# Point mutations in a minibinder against a ribonuclease P protein

The target is the ribonuclease P protein component from Lewinellaceae.

Target sequence: MSQRHFSTERLKSRRSIGQLFGPDGRSVAAYPLRVLYRREAGGEMPFGVRAAFVVPKKRFKSAVRRNLLKRRMLEAYRLNKAVFAGTQERCTTEQLQCHLLFMYTGKEAMPYAAIERKMRKLLVQLDGILSQG

Starting binder sequence: SAEDYSDWSIALLRLGITEAAEEYNKLARAYKSGKPGYSKEKILIVMEYFDQYADDLKEALALKIAAEQ

Folding the sequences together gives this model.
Amino acid sequence: MSQRHFSTERLKSRRSIGQLFGPDGRSVAAYPLRVLYRREAGGEMPFGVRAAFVVPKKRFKSAVRRNLLKRRMLEAYRLNKAVFAGTQERCTTEQLQCHLLFMYTGKEAMPYAAIERKMRKLLVQLDGILSQG
Amino acid sequence: SAEDYSDWSIALLRLGITEAAEEYNKLARAYKSGKPGYSKEKILIVMEYFDQYADDLKEALALKIAAEQ
């Protein structure tokens, strides 16, 4: 489990991240989280879902606080990403990549349990969107 | 985290920092221009990502340099 989010599950590509702000990038939210997402054919192997996490410096000036929130989002994602089984299977079968960028939009640092509930809600919603259509 | 970047060479880390700054600046220009089909909210989110990414790479670079001393 933990090794699978290490290198190949992280969204690091400059090109892929940049494409999220373009016309094909879409957004869903469940306060205190928002996710930009985009699905594309082809690209760098392996095919599947890749995710990145951001906490805005303008709202959280402490690097310690930002790292805490980033780790909470990452852990919530890691423990709940099994809901993407349908999307992962589709990506493998149809040679697709799904790129996700999660942003913390909360006004204050919320506890892990609150972040996890909203992460799971977003993941269920995203799997419905990305495994179909 | 610094663990996520431990496999990067110093040259690769420096290139990544430069590329993140280039992407940030492109996004800042797109934000100001108001190009059709581009949401200012999405641009700001991606700008925050590249700012954070550059900071993370700078931390990893500092650790890598220290470890090779």

All structures and effects on binding below are a prediction model's estimates, presumably reasonable, and none has been measured.

1. The binder mutations K42V and D51Y give a far poorer predicted binder than the starting design, which is the first template. In that design's second helix, Lys42 lies against target Phe21 and Leu36 and hydrogen bonds to the target backbone at Gly22 and Gly25, while Asp51 forms a salt bridge with target Lys57. Valine has no side-chain hydrogen bond donor and tyrosine no charge, so either could be responsible. The variant cannot be placed reliably on the target and is dropped.

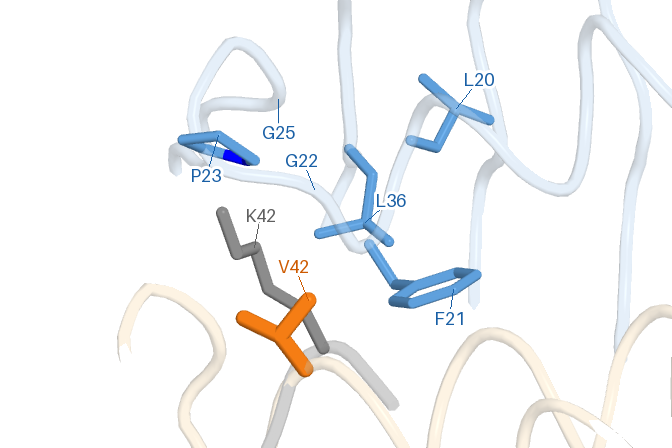
K42V overlaid on the template's pose near target Phe21, Gly22, Gly25 and Leu36, with the old side chain in gray, the new in orange and target residues in blue. Here and below, any dashes link polar atoms that lie close in one sampled model; the text follows the consensus of the predictions, so the two can differ.

2. With Y38E, V46T and E48G, predicted binding is much weaker. The template's Tyr38, in a loop, covers target Phe21, Gly22 and Pro23. Its Val46 touches target Ile17 and Phe21, and its Glu48 meets target Pro56 and the Lys57 backbone. Polar groups beside a hydrophobic patch and a glycine within a helix are all plausible liabilities, but the variant's binding geometry is too uncertain to say more.

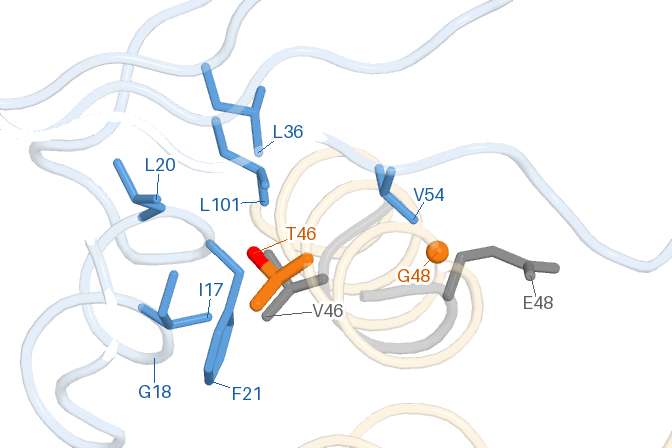
V46T and E48G overlaid on the template's pose, with target Ile17, Phe21 and Val54.

3. Y5E leaves predicted binding essentially unchanged. This binder loop position exchanges a hydrogen bond to target Arg10 for a salt bridge to target Arg14, while binder Glu19 loses its own bridge to Arg14. The new charge pair may simply replace an existing one. The template keeps Tyr5.

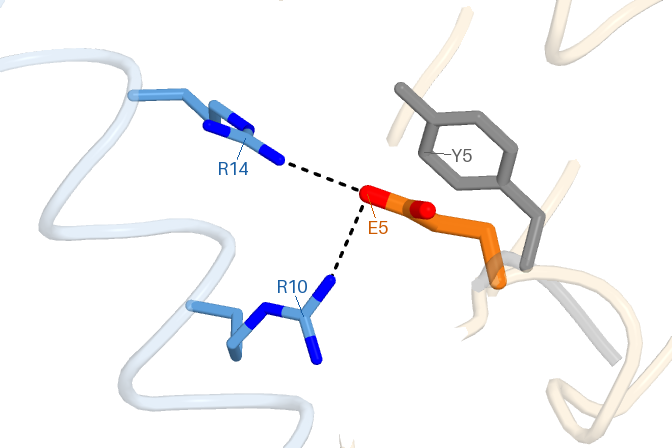
Y5E with target Arg10 and Arg14.

4. The A30V variant is predicted to bind more tightly and becomes the template. Ala30, in the binder's first helix, makes no consistent contact, whereas valine reaches target Phe21. That ring is already bordered by binder Tyr38, Ile43 and Val46, and the added methyl groups probably bury it more completely. Binder Leu12 and Leu15 also gain contacts, with target Ser7 and Leu11 respectively.

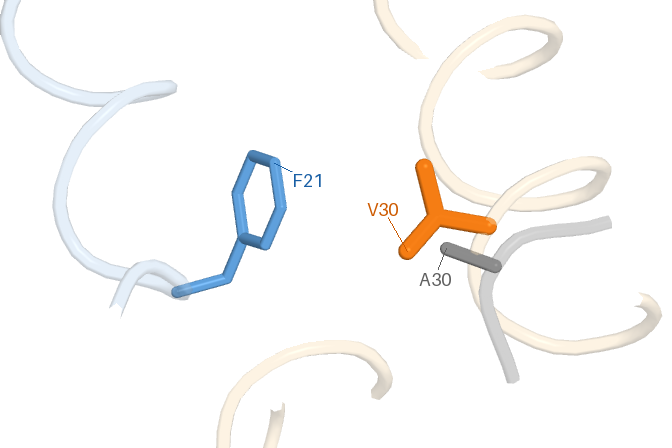
A30V with target Phe21.

5. Combining K42V, E48W and F50Y yields a much poorer predicted binder, which is discarded. No dependable complex emerges, so only the template's contacts are known. Besides the Lys42 interactions, these include binder Glu48 with target Val54, Pro56 and Lys57, and binder Phe50 with target Arg14 and Gly18. K42V recurs from variant 1 and is a suspect, although the bulky tryptophan could also be disruptive.

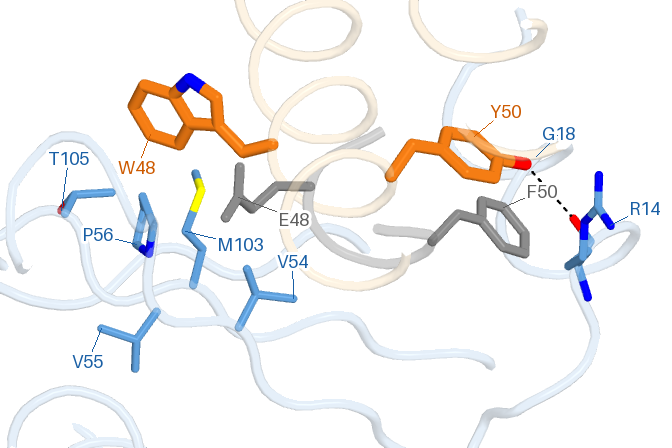
E48W and F50Y with target Arg14, Gly18, Val54 and Pro56.

6. D51N makes no appreciable difference to predicted binding. The neutral asparagine gives up the salt bridge and only grazes target Lys57. The bridge therefore seems dispensable, perhaps because binder Asp55 can pair with the same lysine. Asp51 stays in the template.

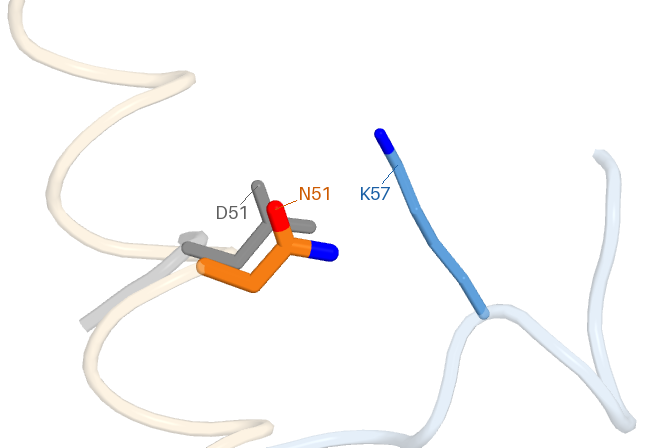
D51N with target Lys57.

7. E23Q with F50Y gives a better predicted binder, and both mutations are carried forward. In the binder's first helix, Gln23 abandons the salt bridge that glutamate made with target Arg15. Tyr50 stays against target Gly18 but no longer leans on Arg14. Elsewhere, binder Tyr5 settles onto target Arg14, and binder Trp8 and Leu12 onto target Leu11. The contacts at the mutated sites do not explain the gain, which may come from this wider adjustment.

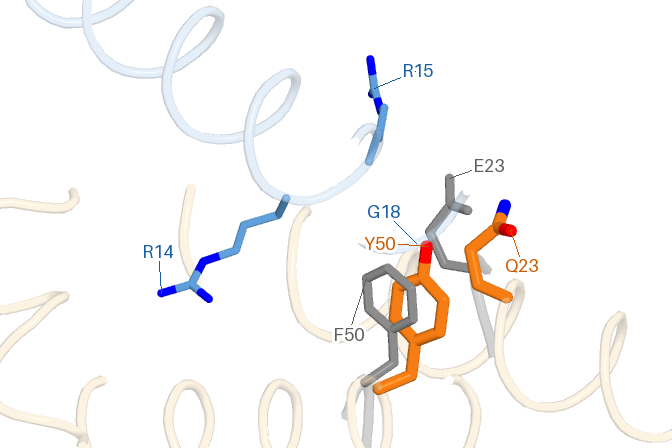
F50Y and E23Q with target Arg14, Arg15 and Gly18.

8. Y5W and E41R together weaken predicted binding and are not kept. Tryptophan fails to hold the hydrogen bond and packing that binder Tyr5 has with target Arg14. In the second helix, Arg41 still touches target Arg34, but a salt bridge has become a close approach of positive charges. Both changes look unfavorable, and their shares cannot be separated.

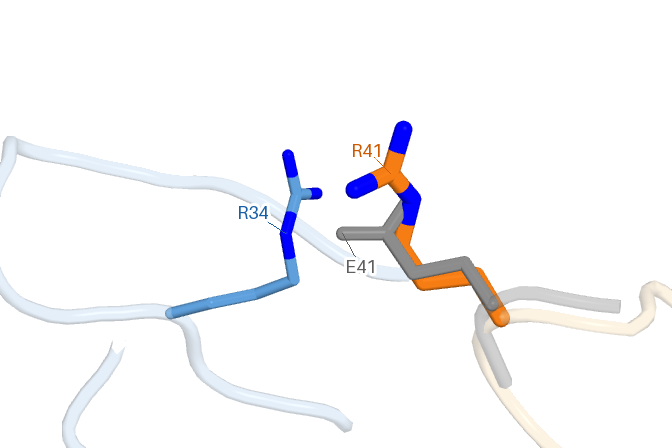
E41R with target Arg34.

9. The single mutation E41D also produces a poorer predicted binder. Aspartate preserves the salt bridge to target Arg34 but, being one methylene shorter, no longer packs against it. Binder Glu19 and Tyr49 also lose contacts, with target Arg15 and the Arg14 backbone respectively. Position 41 appears to need glutamate's reach as well as its charge, and Glu41 remains.

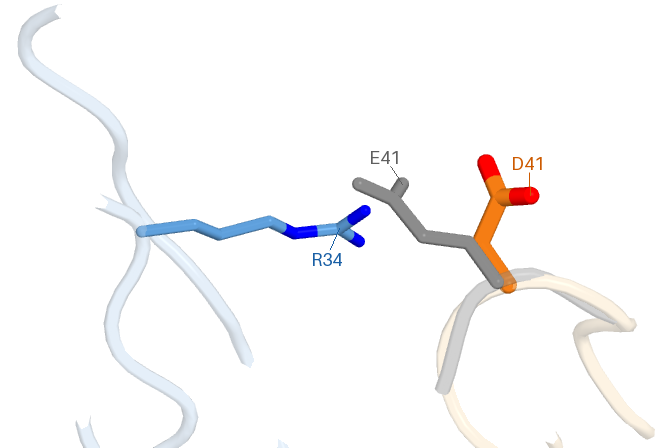
E41D with target Arg34.

10. A variant carrying Y5Q and L12A is predicted to bind more weakly. Binder Gln5 only brushes target Leu11 and Arg14, without tyrosine's hydrogen bond, and Ala12 falls short of target Ser7 and Leu11, where leucine rests. Binder Asp7 also loses its salt bridge to target Arg10. The binder's N-terminal segment seems to loosen as a whole, and the template is unchanged.

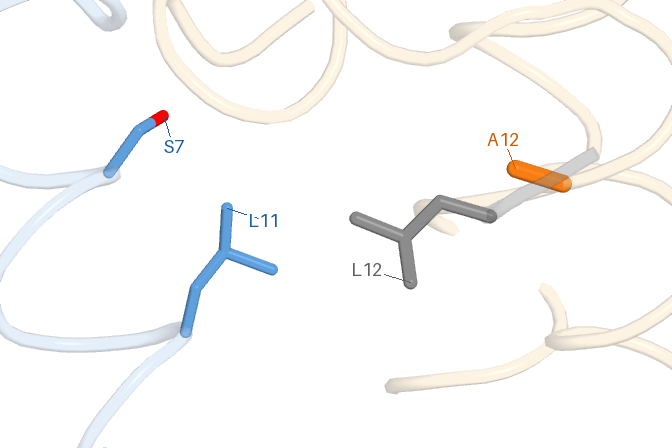
L12A with target Ser7 and Leu11.

11. L12E and Q52D improve predicted binding, making this variant the new template. Binder Glu12 leaves target Ser7 and Leu11 to pair with target Lys12. In the second helix, Asp52 forms a salt bridge with target Lys70, replacing glutamine's hydrogen bonds to Lys70 and the Phe53 backbone and its packing on Val54. Both mutations bring negative charge to a basic surface, a likely source of the gain, though neither is tested alone.

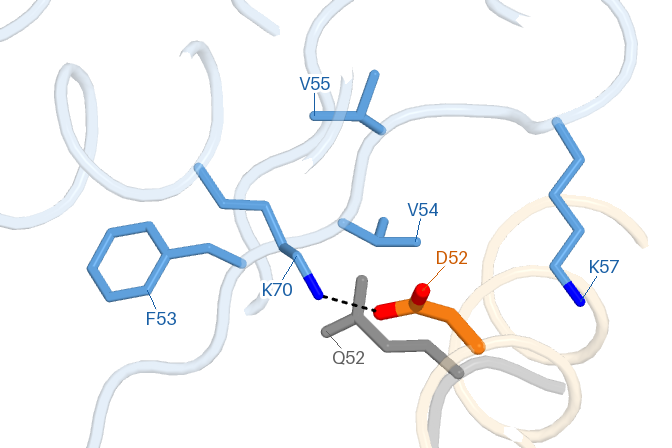
Q52D with target Phe53, Val54 and Lys70.

12. Introducing D4F and K42R makes for a poorer predicted binder, and the pair is set aside. In the binder's N-terminal loop, Phe4 touches target Leu74 at the expense of aspartate's salt bridge to target Arg71. Arg42 keeps lysine's backbone hydrogen bonds and adds others to target Leu20 and Phe21. Binder Glu12 switches from target Lys12 to Arg10. Since position 42 remains well engaged, the lost Asp4 charge pair is the likelier cause.

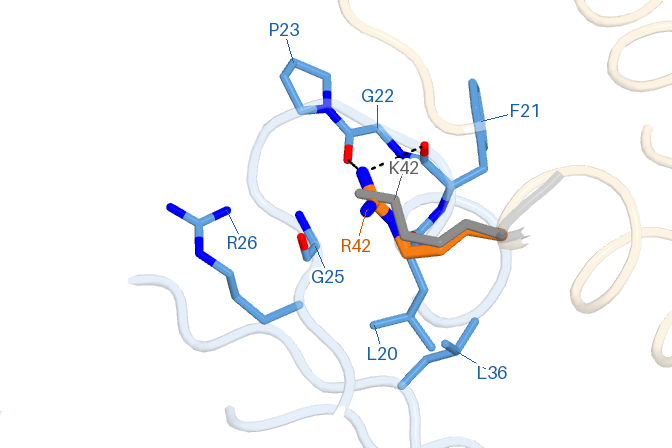
K42R with target Leu20, Phe21, Gly22, Gly25 and Leu36.

13. K42H is predicted to bind about as well as the template, which retains Lys42. Histidine forgoes target Phe21 and the Gly22 and Gly25 backbone. It lies instead against target Arg26, Ser27 and Leu36, with a hydrogen bond to Ser27. Binder Tyr5 and Asp7 also regain contacts with target Arg14 and Arg10 respectively. The original backbone bonds thus seem replaceable when other interactions compensate.

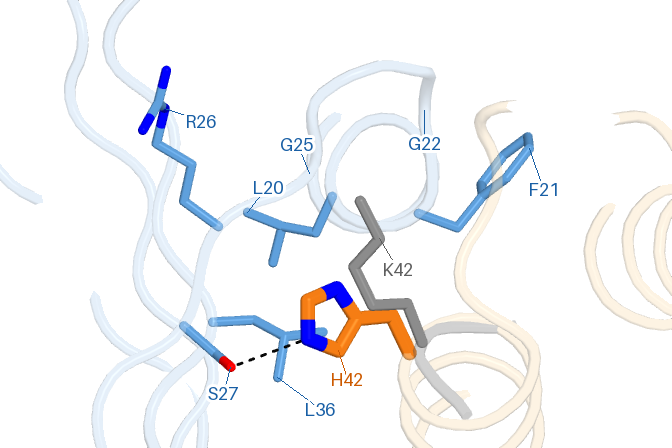
K42H with target Gly22, Gly25, Arg26, Ser27 and Leu36.

14. With E3D, L27G and K42R, the design is a better predicted binder, and all three mutations enter the template. Binder position 3 has no lasting target contact with either acid, and Gly27, in the first helix, gives up most of leucine's contact with target Phe21. Arg42 hydrogen bonds to the target backbone at Leu20, Gly22 and Gly25 while lying along Phe21 and Leu36. Its guanidinium group suits a site lined with carbonyls and may contribute. However, K42R also appears in variant 12, with the opposite outcome, and is never isolated.

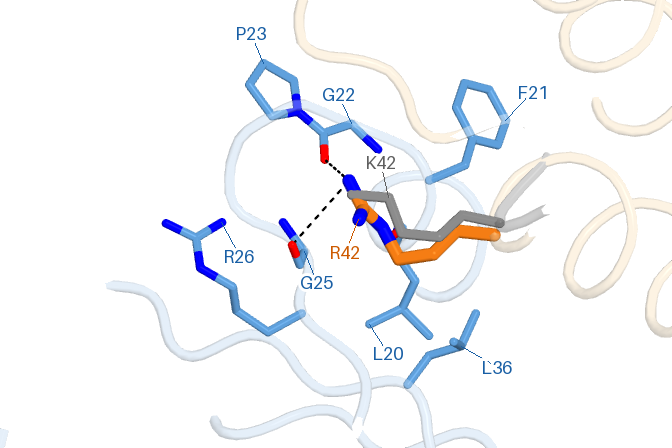
K42R with target Leu20, Phe21, Gly22, Gly25 and Leu36.

15. Predicted binding weakens with R42M and Y49F, so neither is adopted. Binder Met42 still lies against target Phe21, Gly25 and Leu36 but makes none of arginine's hydrogen bonds. Binder Phe49 keeps the hydrophobic contacts with target Ile17, Ala52, Val54 and Leu101 but lacks the hydroxyl that bonds to Arg14. Packing largely survives at both sites, suggesting that the polar ends of one or both original side chains matter.

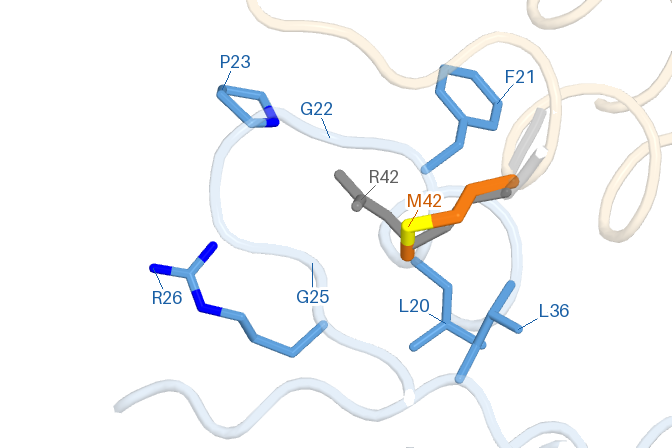
R42M with target Leu20, Phe21, Gly22, Gly25 and Leu36.

16. The D7Q and I45F variant is predicted to bind more weakly and is rejected. In the binder's loop, Gln7 loses the salt bridge and backbone hydrogen bond with target Arg10. Binder Phe45 retains isoleucine's contacts with target Leu36, Leu101 and Met103 and extends to Arg34 and Phe102. The wider contact either fails to offset the loss at Arg10 or reflects a ring too large for the site.

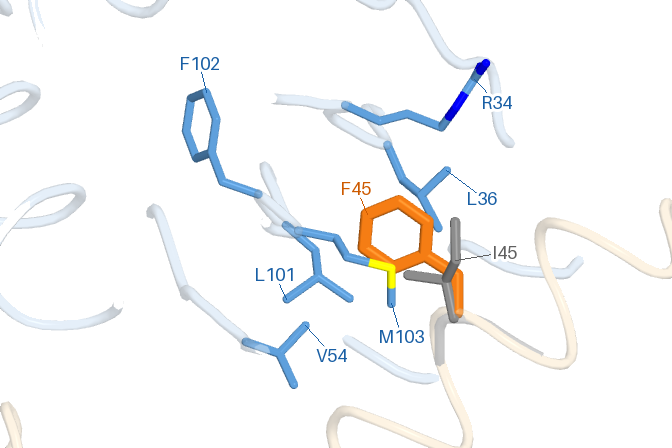
I45F with target Arg34, Leu36, Leu101, Phe102 and Met103.

17. R42Q together with Y50A results in a far poorer predicted binder. Binder Gln42 touches target Gly25 and Leu36 without arginine's backbone bonds or its contact with Phe21. In this template, Tyr50 rests on target Ile17 and Gly18 and hydrogen bonds to the backbone of Arg14, Arg15 and Gly18, and alanine reaches none of them. Binder Tyr5 and Asp7 lose contacts too. Weakening both anchoring sites at once probably accounts for the size of the drop.

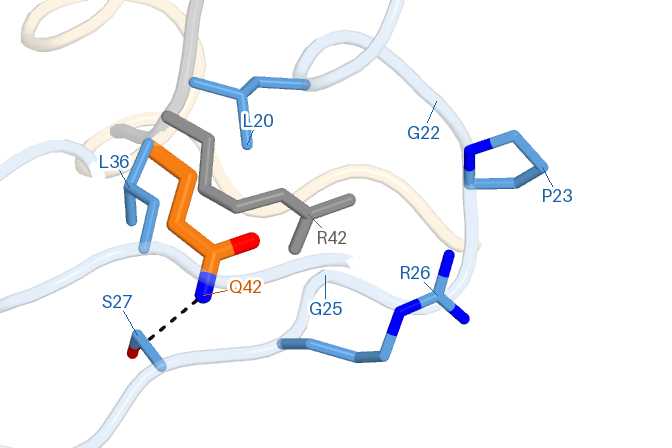
R42Q with target Leu20, Gly22, Gly25 and Leu36.

The best design overall is variant 14, a far better predicted binder than the starting design, with a confidently modelled interface. It carries E3D, L12E, E23Q, L27G, A30V, K42R, F50Y and Q52D.

Final binder sequence: SADDYSDWSIAELRLGITEAAEQYNKGARVYKSGKPGYSKERILIVMEYYDDYADDLKEALALKIAAEQ

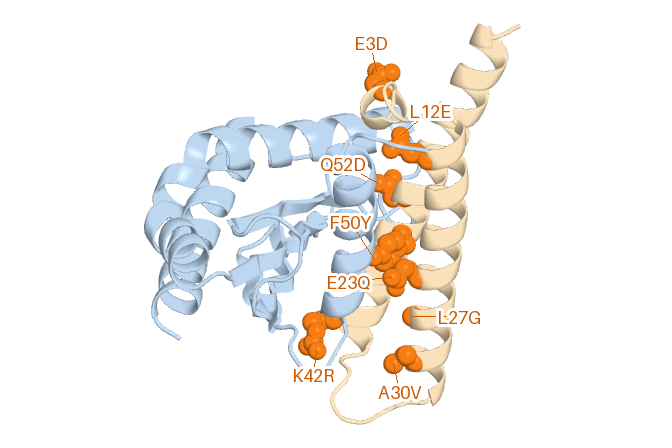
The final complex, with the target in pale blue, the binder in pale orange and side chains that differ from the start as orange spheres.

For this target, the predictions favor a hydrophobic core contact supplied mainly by the binder's second helix. Binder Val30, Tyr38, Ile43 and Val46 surround target Phe21, and valine at position 30 is the only gain traced to a single mutation. Binder Ile45 and Tyr49 cover the neighboring surface around target Leu36 and Leu101.

Beside this core, the predictions favor side chains that both pack and hydrogen bond. These are tyrosine at binder positions 49 and 50, against the target helix bearing Arg14 and Ile17, and arginine at 42, facing the Gly22 to Gly25 loop. Lysine and histidine also serve at 42. Binder Tyr5 plays a similar role at target Arg14, although glutamate is tolerated there in the starting design.

Around the rim, the predictions favor acidic binder residues opposite the target's basic ones: Asp4 at Arg71, Asp7 and Glu12 at Arg10, Glu41 at Arg34, and Asp52 and Asp56 at Lys70. Not every salt bridge counts, since those of binder Glu23 and Asp51 can be given up.

The clearest change to avoid is shortening Glu41. On the weaker evidence of combined mutations, the predictions also disfavor a positive charge at binder position 41, valine, methionine or glutamine at 42, loss of the Tyr49 hydroxyl or the Tyr50 ring, removal of the acids at 4 and 7, and polar replacements around target Phe21.